The target is a bacterial RidA family protein.

Target sequence: MSSSQHPYSLAFEKDGVVYISGATSIDYATHQPVEGDAQAVDAALDEVERRLRSVGLELRHIVKATYFLVDLGLREHANRQFETRFQDPRPARTVVGVAANPYGGKCVIDVIAHR

Starting minibinder sequence: NEEQKRLEDEVVYIVSVYGPKAKRERNPEFIDYLKRLRKIFSGSKLLRKYFNRRIALYKEYLQ

The predicted pose of the binder on its target:
Amino acid sequence: MSSSQHPYSLAFEKDGVVYISGATSIDYATHQPVEGDAQAVDAALDEVERRLRSVGLELRHIVKATYFLVDLGLREHANRQFETRFQDPRPARTVVGVAANPYGGKCVIDVIAHR
Amino acid sequence: NEEQKRLEDEVVYIVSVYGPKAKRERNPEFIDYLKRLRKIFSGSKLLRKYFNRRIALYKEYLQ
């Protein structure tokens, strides 16, 4: 039974399509933002992966990812991450600069995955 | 400095390549590998924090 810590689902599945809520680059034990640029981008995807695994999916099931970055200079880290964590064909991707993310996180990633 | 930042970033990228394989194989020795890397890079506060988080996550994964 999922916790009711949030007023929304962390992962929602309908008709084989899984929607993952935006995963923020924080330490989820402390809710403090992860320092370091590559480290933050890595932490956000780690949380996406954790949520996918909770419904029996893996990163390879992602078809679309959206990155919300507080600094577009972080895009190079998102690019390198796509090269290292995904195989061809890689998911479709949007990257956008934002004024802020929850908890002061440098990066938020949300994804759509197919079973 | 910029050289240290580049090294720290590169270490994260390299470790991210090996993580998926270790997860597929459920390789308990990967934790020892991460601990060795944490010791090697102990002069970097950012990398110490990174490896602490990776070790905790992988221990959870193995359960």

Every structure and every effect on binding described here is a computer prediction, not a measurement.

Q: What happens when the binder changes V to L at position 12 and R to T at position 53? Its V12 rests against target A38, Q39 and D42, and its R53 against target D27 and V34.

A: Predicted binding is greatly reduced, and the starting design remains the running best. The mutant cannot be placed reliably on the target, so its contacts are unknown. Leucine may crowd a space that fits valine, or threonine may fall short of the target, but the effects cannot be separated.

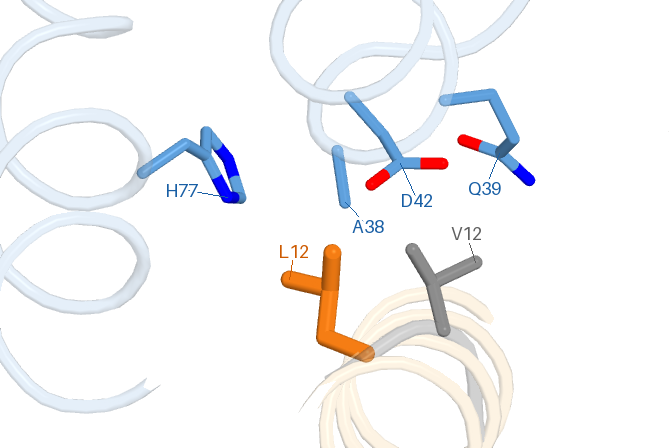
V to L at position 12, overlaid on the earlier pose, with the old side chain gray, the new one orange and target A38, Q39, D42 and H77 blue. In every panel, a dashed line is a polar contact in that particular model; the description keeps to bonds found in a majority of the models.

Q: What about E to D at position 8, K to L at position 49 and R to E at position 54? Binder E8 grazes target Q39, while K49 forms a salt bridge with target E35, and R54 with target D42 and D46.

A: This mutant also has sharply reduced predicted binding. No dependable binding arrangement emerges. Charge is a plausible cause, since leucine cannot pair with an acid and glutamate would put a negative charge beside the target's aspartates.

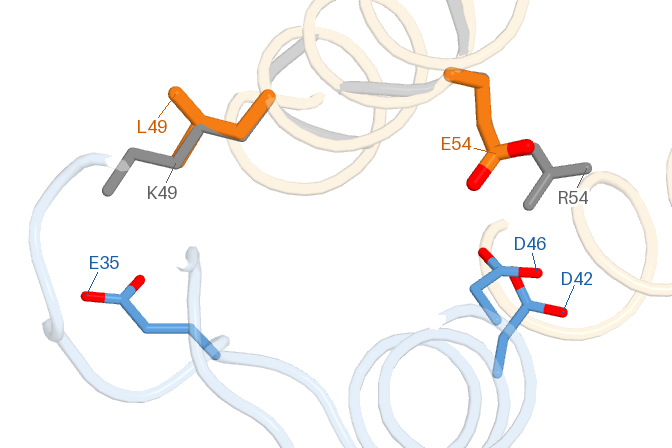
R to E at position 54 and K to L at position 49, overlaid on the earlier pose, with target E35, D42 and D46.

Q: How does the binder fare with S to M at position 16, P to V at position 20 and L to V at position 46? S16 only brushes target D42, T84 and R85, P20 skims target R85, and L46 lies against target E35 and G36.

A: Predicted binding is improved, and this mutant becomes the running best. In the binder's first helix, M16 packs against target D42, T84 and R85, and V20 against target T84 and R85. In the third, V46 meets target E35 and Q39. Binder V12 and V17 ease away from target D42 and T84, respectively. Methionine probably fills space that serine leaves empty, and removing proline may steady the helix, though no substitution is tested alone.

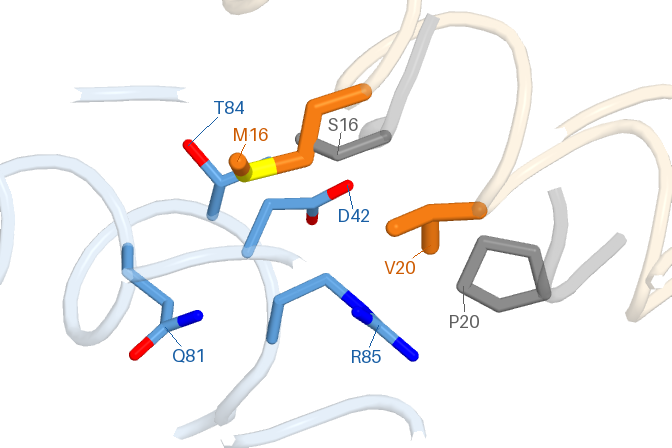
S to M at position 16 and P to V at position 20, with target D42, Q81, T84 and R85.

Q: What follows from K to R at position 49 and Y to F at position 50? Binder K49 pairs with target E35, and Y50 leans on target Q39.

A: Predicted binding is strongly reduced. The new residues keep those same contacts, so these do not explain the drop. Elsewhere, binder R53 gains salt bridges to target D42 and D46, while binder M16 loses target T84 and binder V46 loses target E35. The missing tyrosine hydroxyl or the bulkier arginine may shift the fit.

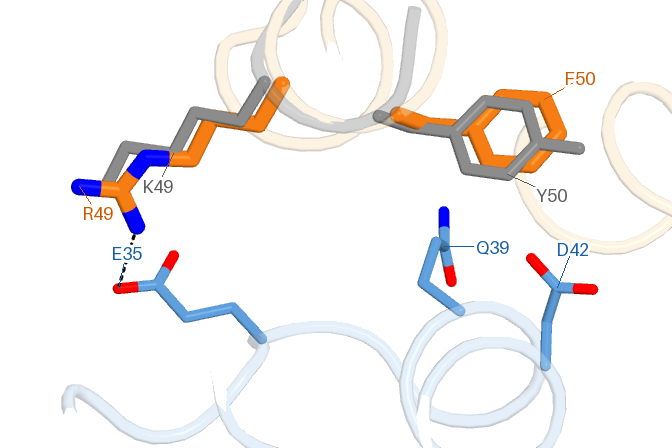
Y to F at position 50 and K to R at position 49, with target E35, Q39 and D42.

Q: What does K to I at position 23 do? Binder K23 makes a salt bridge with target E49 but also sits near the positive charge of target R85.

A: The substitution leaves predicted binding reduced. I23 only grazes target R53. Binder M16 gains contact with target Q81, but binder K49 loses its bridge to target E35. The pairing with target E49 seems worth more than relief from the nearby like charge.

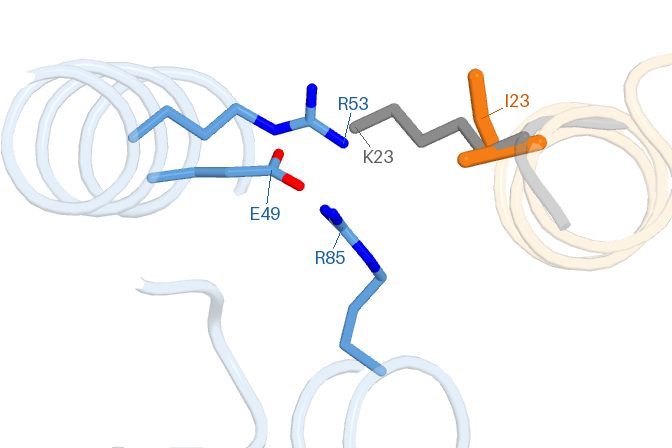
K to I at position 23, with target E49, R53 and R85.

Q: And V to H at position 20 with Y to H at position 50? Binder V20 sits against target T84 and R85, and Y50 against target Q39.

A: Here predicted binding is much reduced. H20 finds no lasting partner, while H50 still touches target Q39. Binder R53 moves from target V34 toward D42, A43 and D46. The more polar histidine may be a poor replacement for valine's compact packing, for tyrosine's larger ring, or for both.

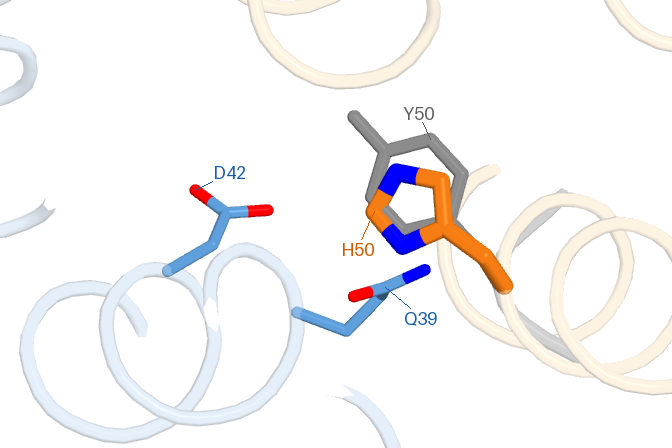
Y to H at position 50, with target Q39 and D42.

Q: What comes of V to S at position 17 and G to L at position 19? Binder V17 just reaches target T84, and G19 has no consistent contact with the target.

A: With predicted binding improved, both substitutions join the running best. S17 and L19 only brush target T84 and R85, respectively. However, binder M16 adds packing against target Q81, and binder R53 leaves target V34 to bridge with D42 and touch A43. The benefit may be indirect, perhaps because leucine favors a helix more than glycine does.

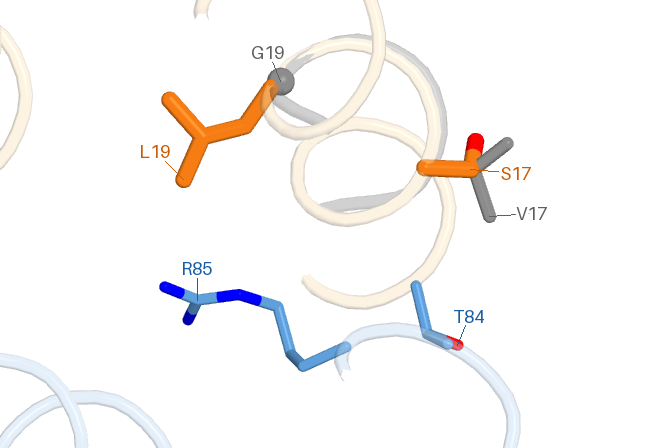
V to S at position 17 and G to L at position 19, with target T84 and R85.

Q: How do M to R at position 16 and Y to F at position 61 affect the design? Binder M16 nestles among target D42, Q81, T84 and R85, and Y61 lies against target R53.

A: Predicted binding is severely reduced. The modelled placement is too uncertain to show contacts. A charged arginine may fit badly in methionine's place beside target R85, although the loss of the hydroxyl at position 61 could contribute.

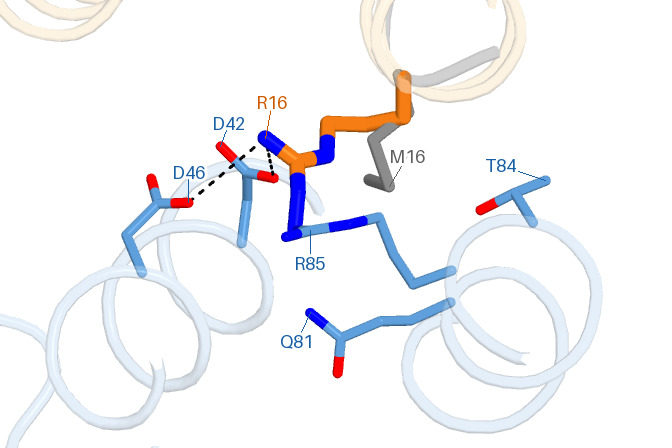
M to R at position 16, with target D42, D46, Q81, T84 and R85.

Q: What about K to R at position 23 with Y to F at position 50? Binder K23 pairs with target E49 near target R85, and Y50 contacts target Q39.

A: The result is greatly reduced predicted binding. R23 and F50 keep their predecessors' partners, but binder M16 loses its packing with target Q81, and binder V20 with target T84 and R85. Phenylalanine at position 50 again accompanies a large drop, which suggests, without proving, that the hydroxyl matters.

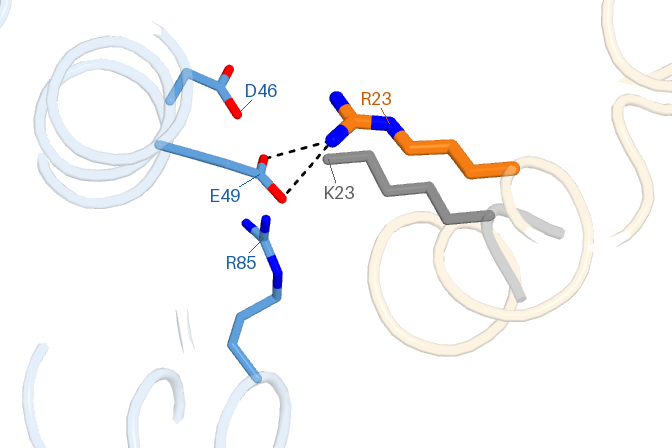
K to R at position 23, with target D46, E49 and R85.

Q: What is the effect of K to A at position 39? This lysine, in the binder's second helix, makes no sustained contact with the target.

A: Predicted binding is essentially unchanged, and the running best keeps its lysine. Alanine does not engage the target either, so the position probably contributes little to the interface.

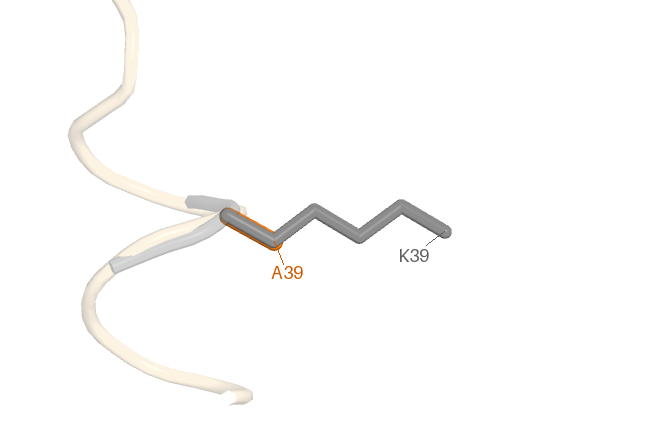
K to A at position 39, with no target residue near enough to draw.

Q: What is the effect of R to K at position 54? Binder R54 forms salt bridges with target D42 and D46, close to the like charge of target R85.

A: Predicted binding is greatly improved, making this mutant the running best. K54 has the same partners and the same positive neighbor. Elsewhere, binder E8 gains a backbone hydrogen bond with target Q39, and binder V12 packs against target D42 again. Lysine's smaller charged tip may let the helices settle more snugly while still satisfying the aspartates.

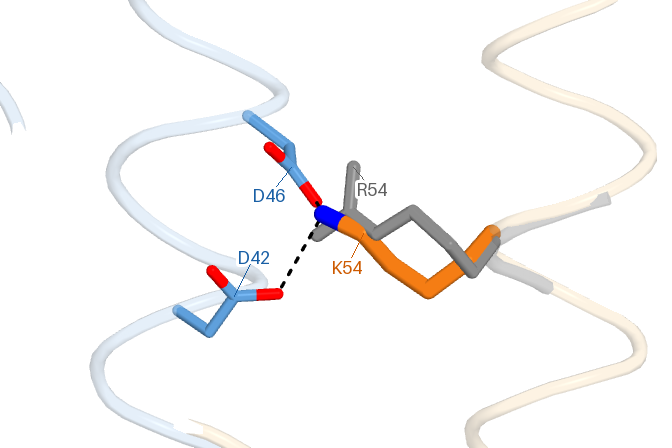
R to K at position 54, with target D42 and D46.

Q: How does a mutant with M to L at position 16 and Y to I at position 50 fare? Binder M16 touches target D42, Q81, T84 and R85, and Y50 touches target Q39.

A: Its predicted binding is sharply reduced. L16 retains only target D42, while I50 still meets target Q39. Binder V12 loses target D42, and binder K49 its bridge to target E35. Branched leucine seems to lack methionine's reach, but losing the tyrosine may matter as much.

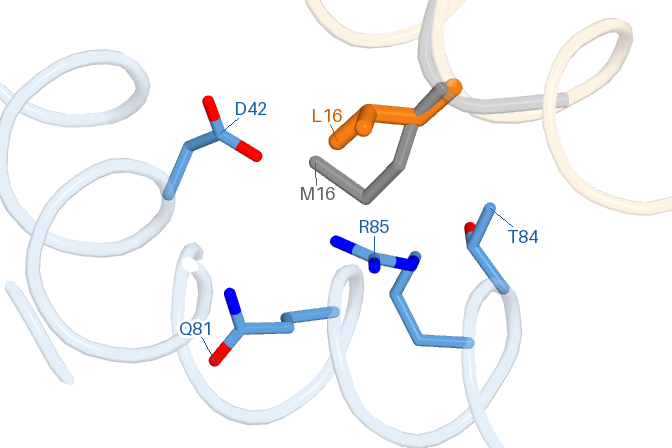
M to L at position 16, with target D42, Q81, T84 and R85.

Q: What happens with K to V at position 45 and R to A at position 53? Binder K45 has no regular target partner. Binder R53 now packs against target D27 and A43, hydrogen bonds to the backbone of target Q39, and bridges to target D42 and D46.

A: Predicted binding is reduced by a wide margin. V45 stays clear of the target, and A53 hardly reaches target D27. Binder E8, V12 and E60 also lose interactions with target Q39, D42 and R50, respectively. The likelier cause is removing arginine's length and charge from this acidic patch.

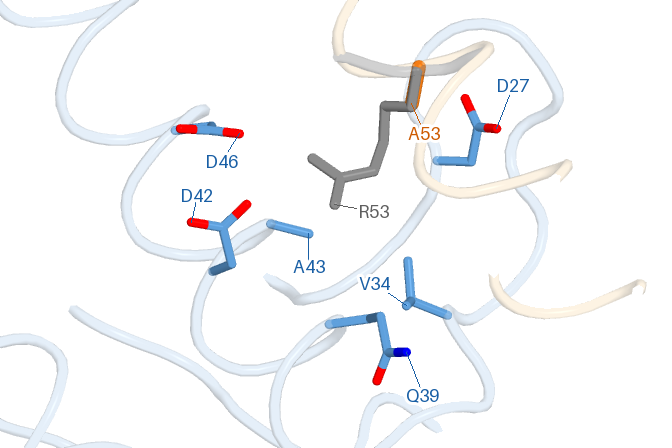
R to A at position 53, with target D27, V34, Q39, D42, A43 and D46.

Q: What about D to N at position 9, K to N at position 54 and Y to W at position 61? Binder D9 touches target A38 and H77 and hydrogen bonds to the A38 backbone. K54 pairs with target D42 and D46, and Y61 meets target R53 through packing and a backbone hydrogen bond.

A: Together they give reduced predicted binding. N9 preserves the contacts of D9, and W61 keeps the packing but not the hydrogen bond. N54 scarcely reaches the target's aspartates, and binder K5 and V12 lose some packing. The lost charge at position 54 is a likely contributor.

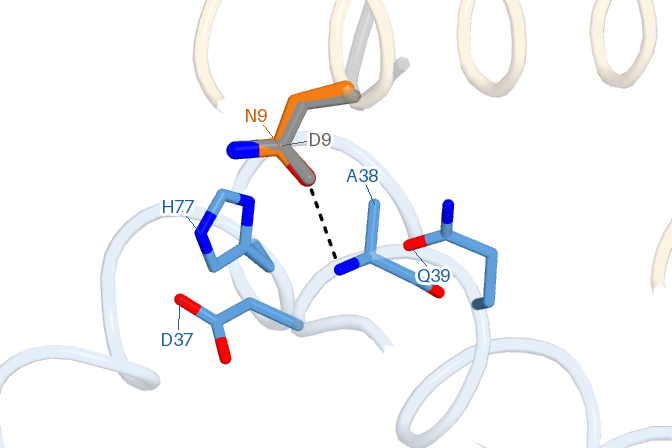
D to N at position 9, with target D37, A38, Q39 and H77.

Q: What follows from E to D at position 10, R to Q at position 53 and E to M at position 60? The old residues all form salt bridges: E10 with target R80, R53 with target D42 and D46, and E60 with target R50.

A: Predicted binding is heavily reduced. D10 and M60 make no stable target contact, Q53 only hydrogen bonds to target D27, and binder K49 loses its bridge to target E35. Aspartate is probably too short, and the neutral replacements cannot form charge pairs.

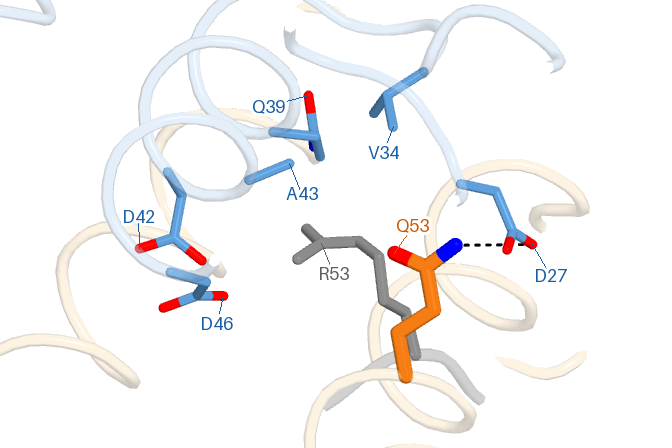
R to Q at position 53, with target D27, V34, Q39, D42, A43 and D46.

Q: And V to Q at position 20, L to S at position 47 and R to I at position 53? Binder V20 rests on target T84 and R85, L47 grazes target Q39, and R53 spans target D27, Q39, D42, A43 and D46.

A: For this mutant, predicted binding is reduced. Q20 packs against target R85 and hydrogen bonds to its backbone, S47 still grazes target Q39, and I53 keeps only target D27. Binder E8 and D9 lose their hydrogen bonds, while binder Y50 gains packing and a hydrogen bond with target D42. The new contacts may partly offset the loss of arginine's salt bridges.

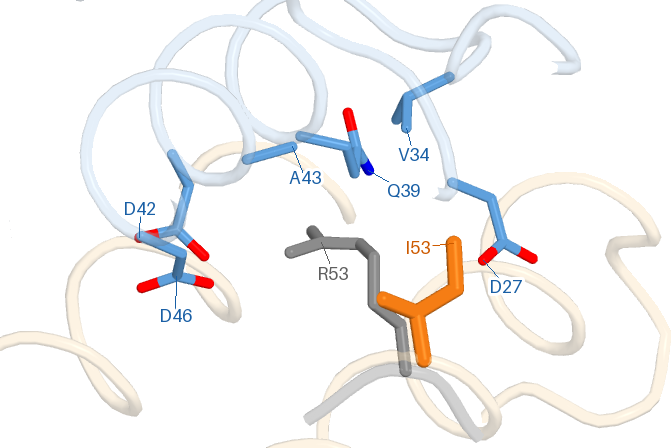
R to I at position 53, with target D27, V34, Q39, D42, A43 and D46.

Q: What does Y to V at position 50 do alone? Binder Y50 lies against target Q39.

A: Predicted binding is greatly reduced. V50 still touches target Q39, but the bridges from binder K49 to target E35 and from binder E60 to target R50 disappear. Tyrosine may help position the third helix. Since mutants carrying phenylalanine, histidine or isoleucine here also fall far behind, neither a ring nor hydrophobic bulk alone seems sufficient.

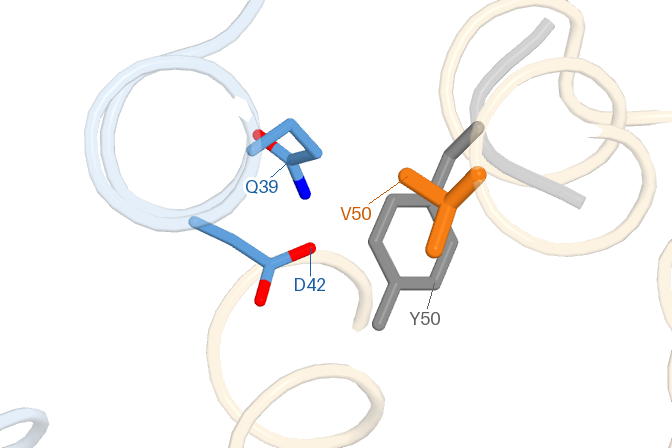
Y to V at position 50, with target Q39 and D42.

Q: Which design is best overall?

A: It combines S to M at position 16, V to S at position 17, G to L at position 19, P to V at position 20, L to V at position 46 and R to K at position 54. Its predicted binding is greatly improved over the start, and its interface is modelled with confidence.

Final sequence: NEEQKRLEDEVVYIVMSYLVKAKRERNPEFIDYLKRLRKIFSGSKVLRKYFNRKIALYKEYLQ

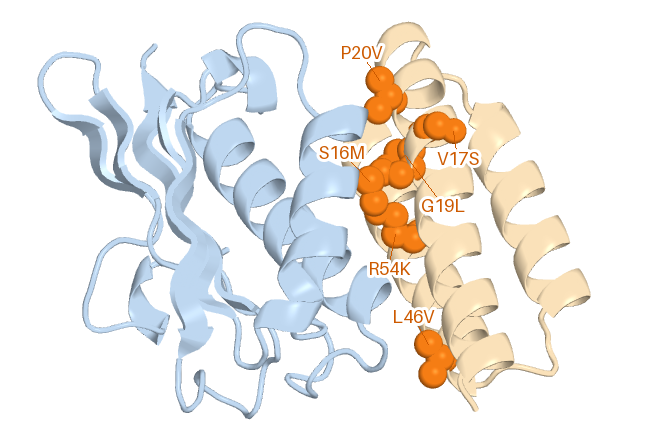
The whole final complex, with the target pale blue, the binder pale orange and side chains that differ from the start as orange spheres.

Q: What does this target want from a binder?

A: The predictions favor positive side chains on the third helix facing target D42 and D46, namely arginine at binder position 53 and lysine at 54, along with tyrosine at 50 against target Q39. On the first helix, they favor a long, flexible, nonpolar methionine at 16 and a compact valine at 20 against target T84 and R85, and lysine at 23 to pair with target E49. Single substitutions support the choices at 23, 50 and 54, while the rest are inferred from combinations.

The best model also packs binder D9, V12 and Y13 around target A38, and pairs binder K5, E10, K49 and E60 with target D37, R80, E35 and R50, respectively, though none of these is tested alone. The predictions argue against neutral residues at binder positions 23, 53 and 54, an acid at 54, leucine or arginine at 16, and every tested replacement for Y50, even one as similar as phenylalanine.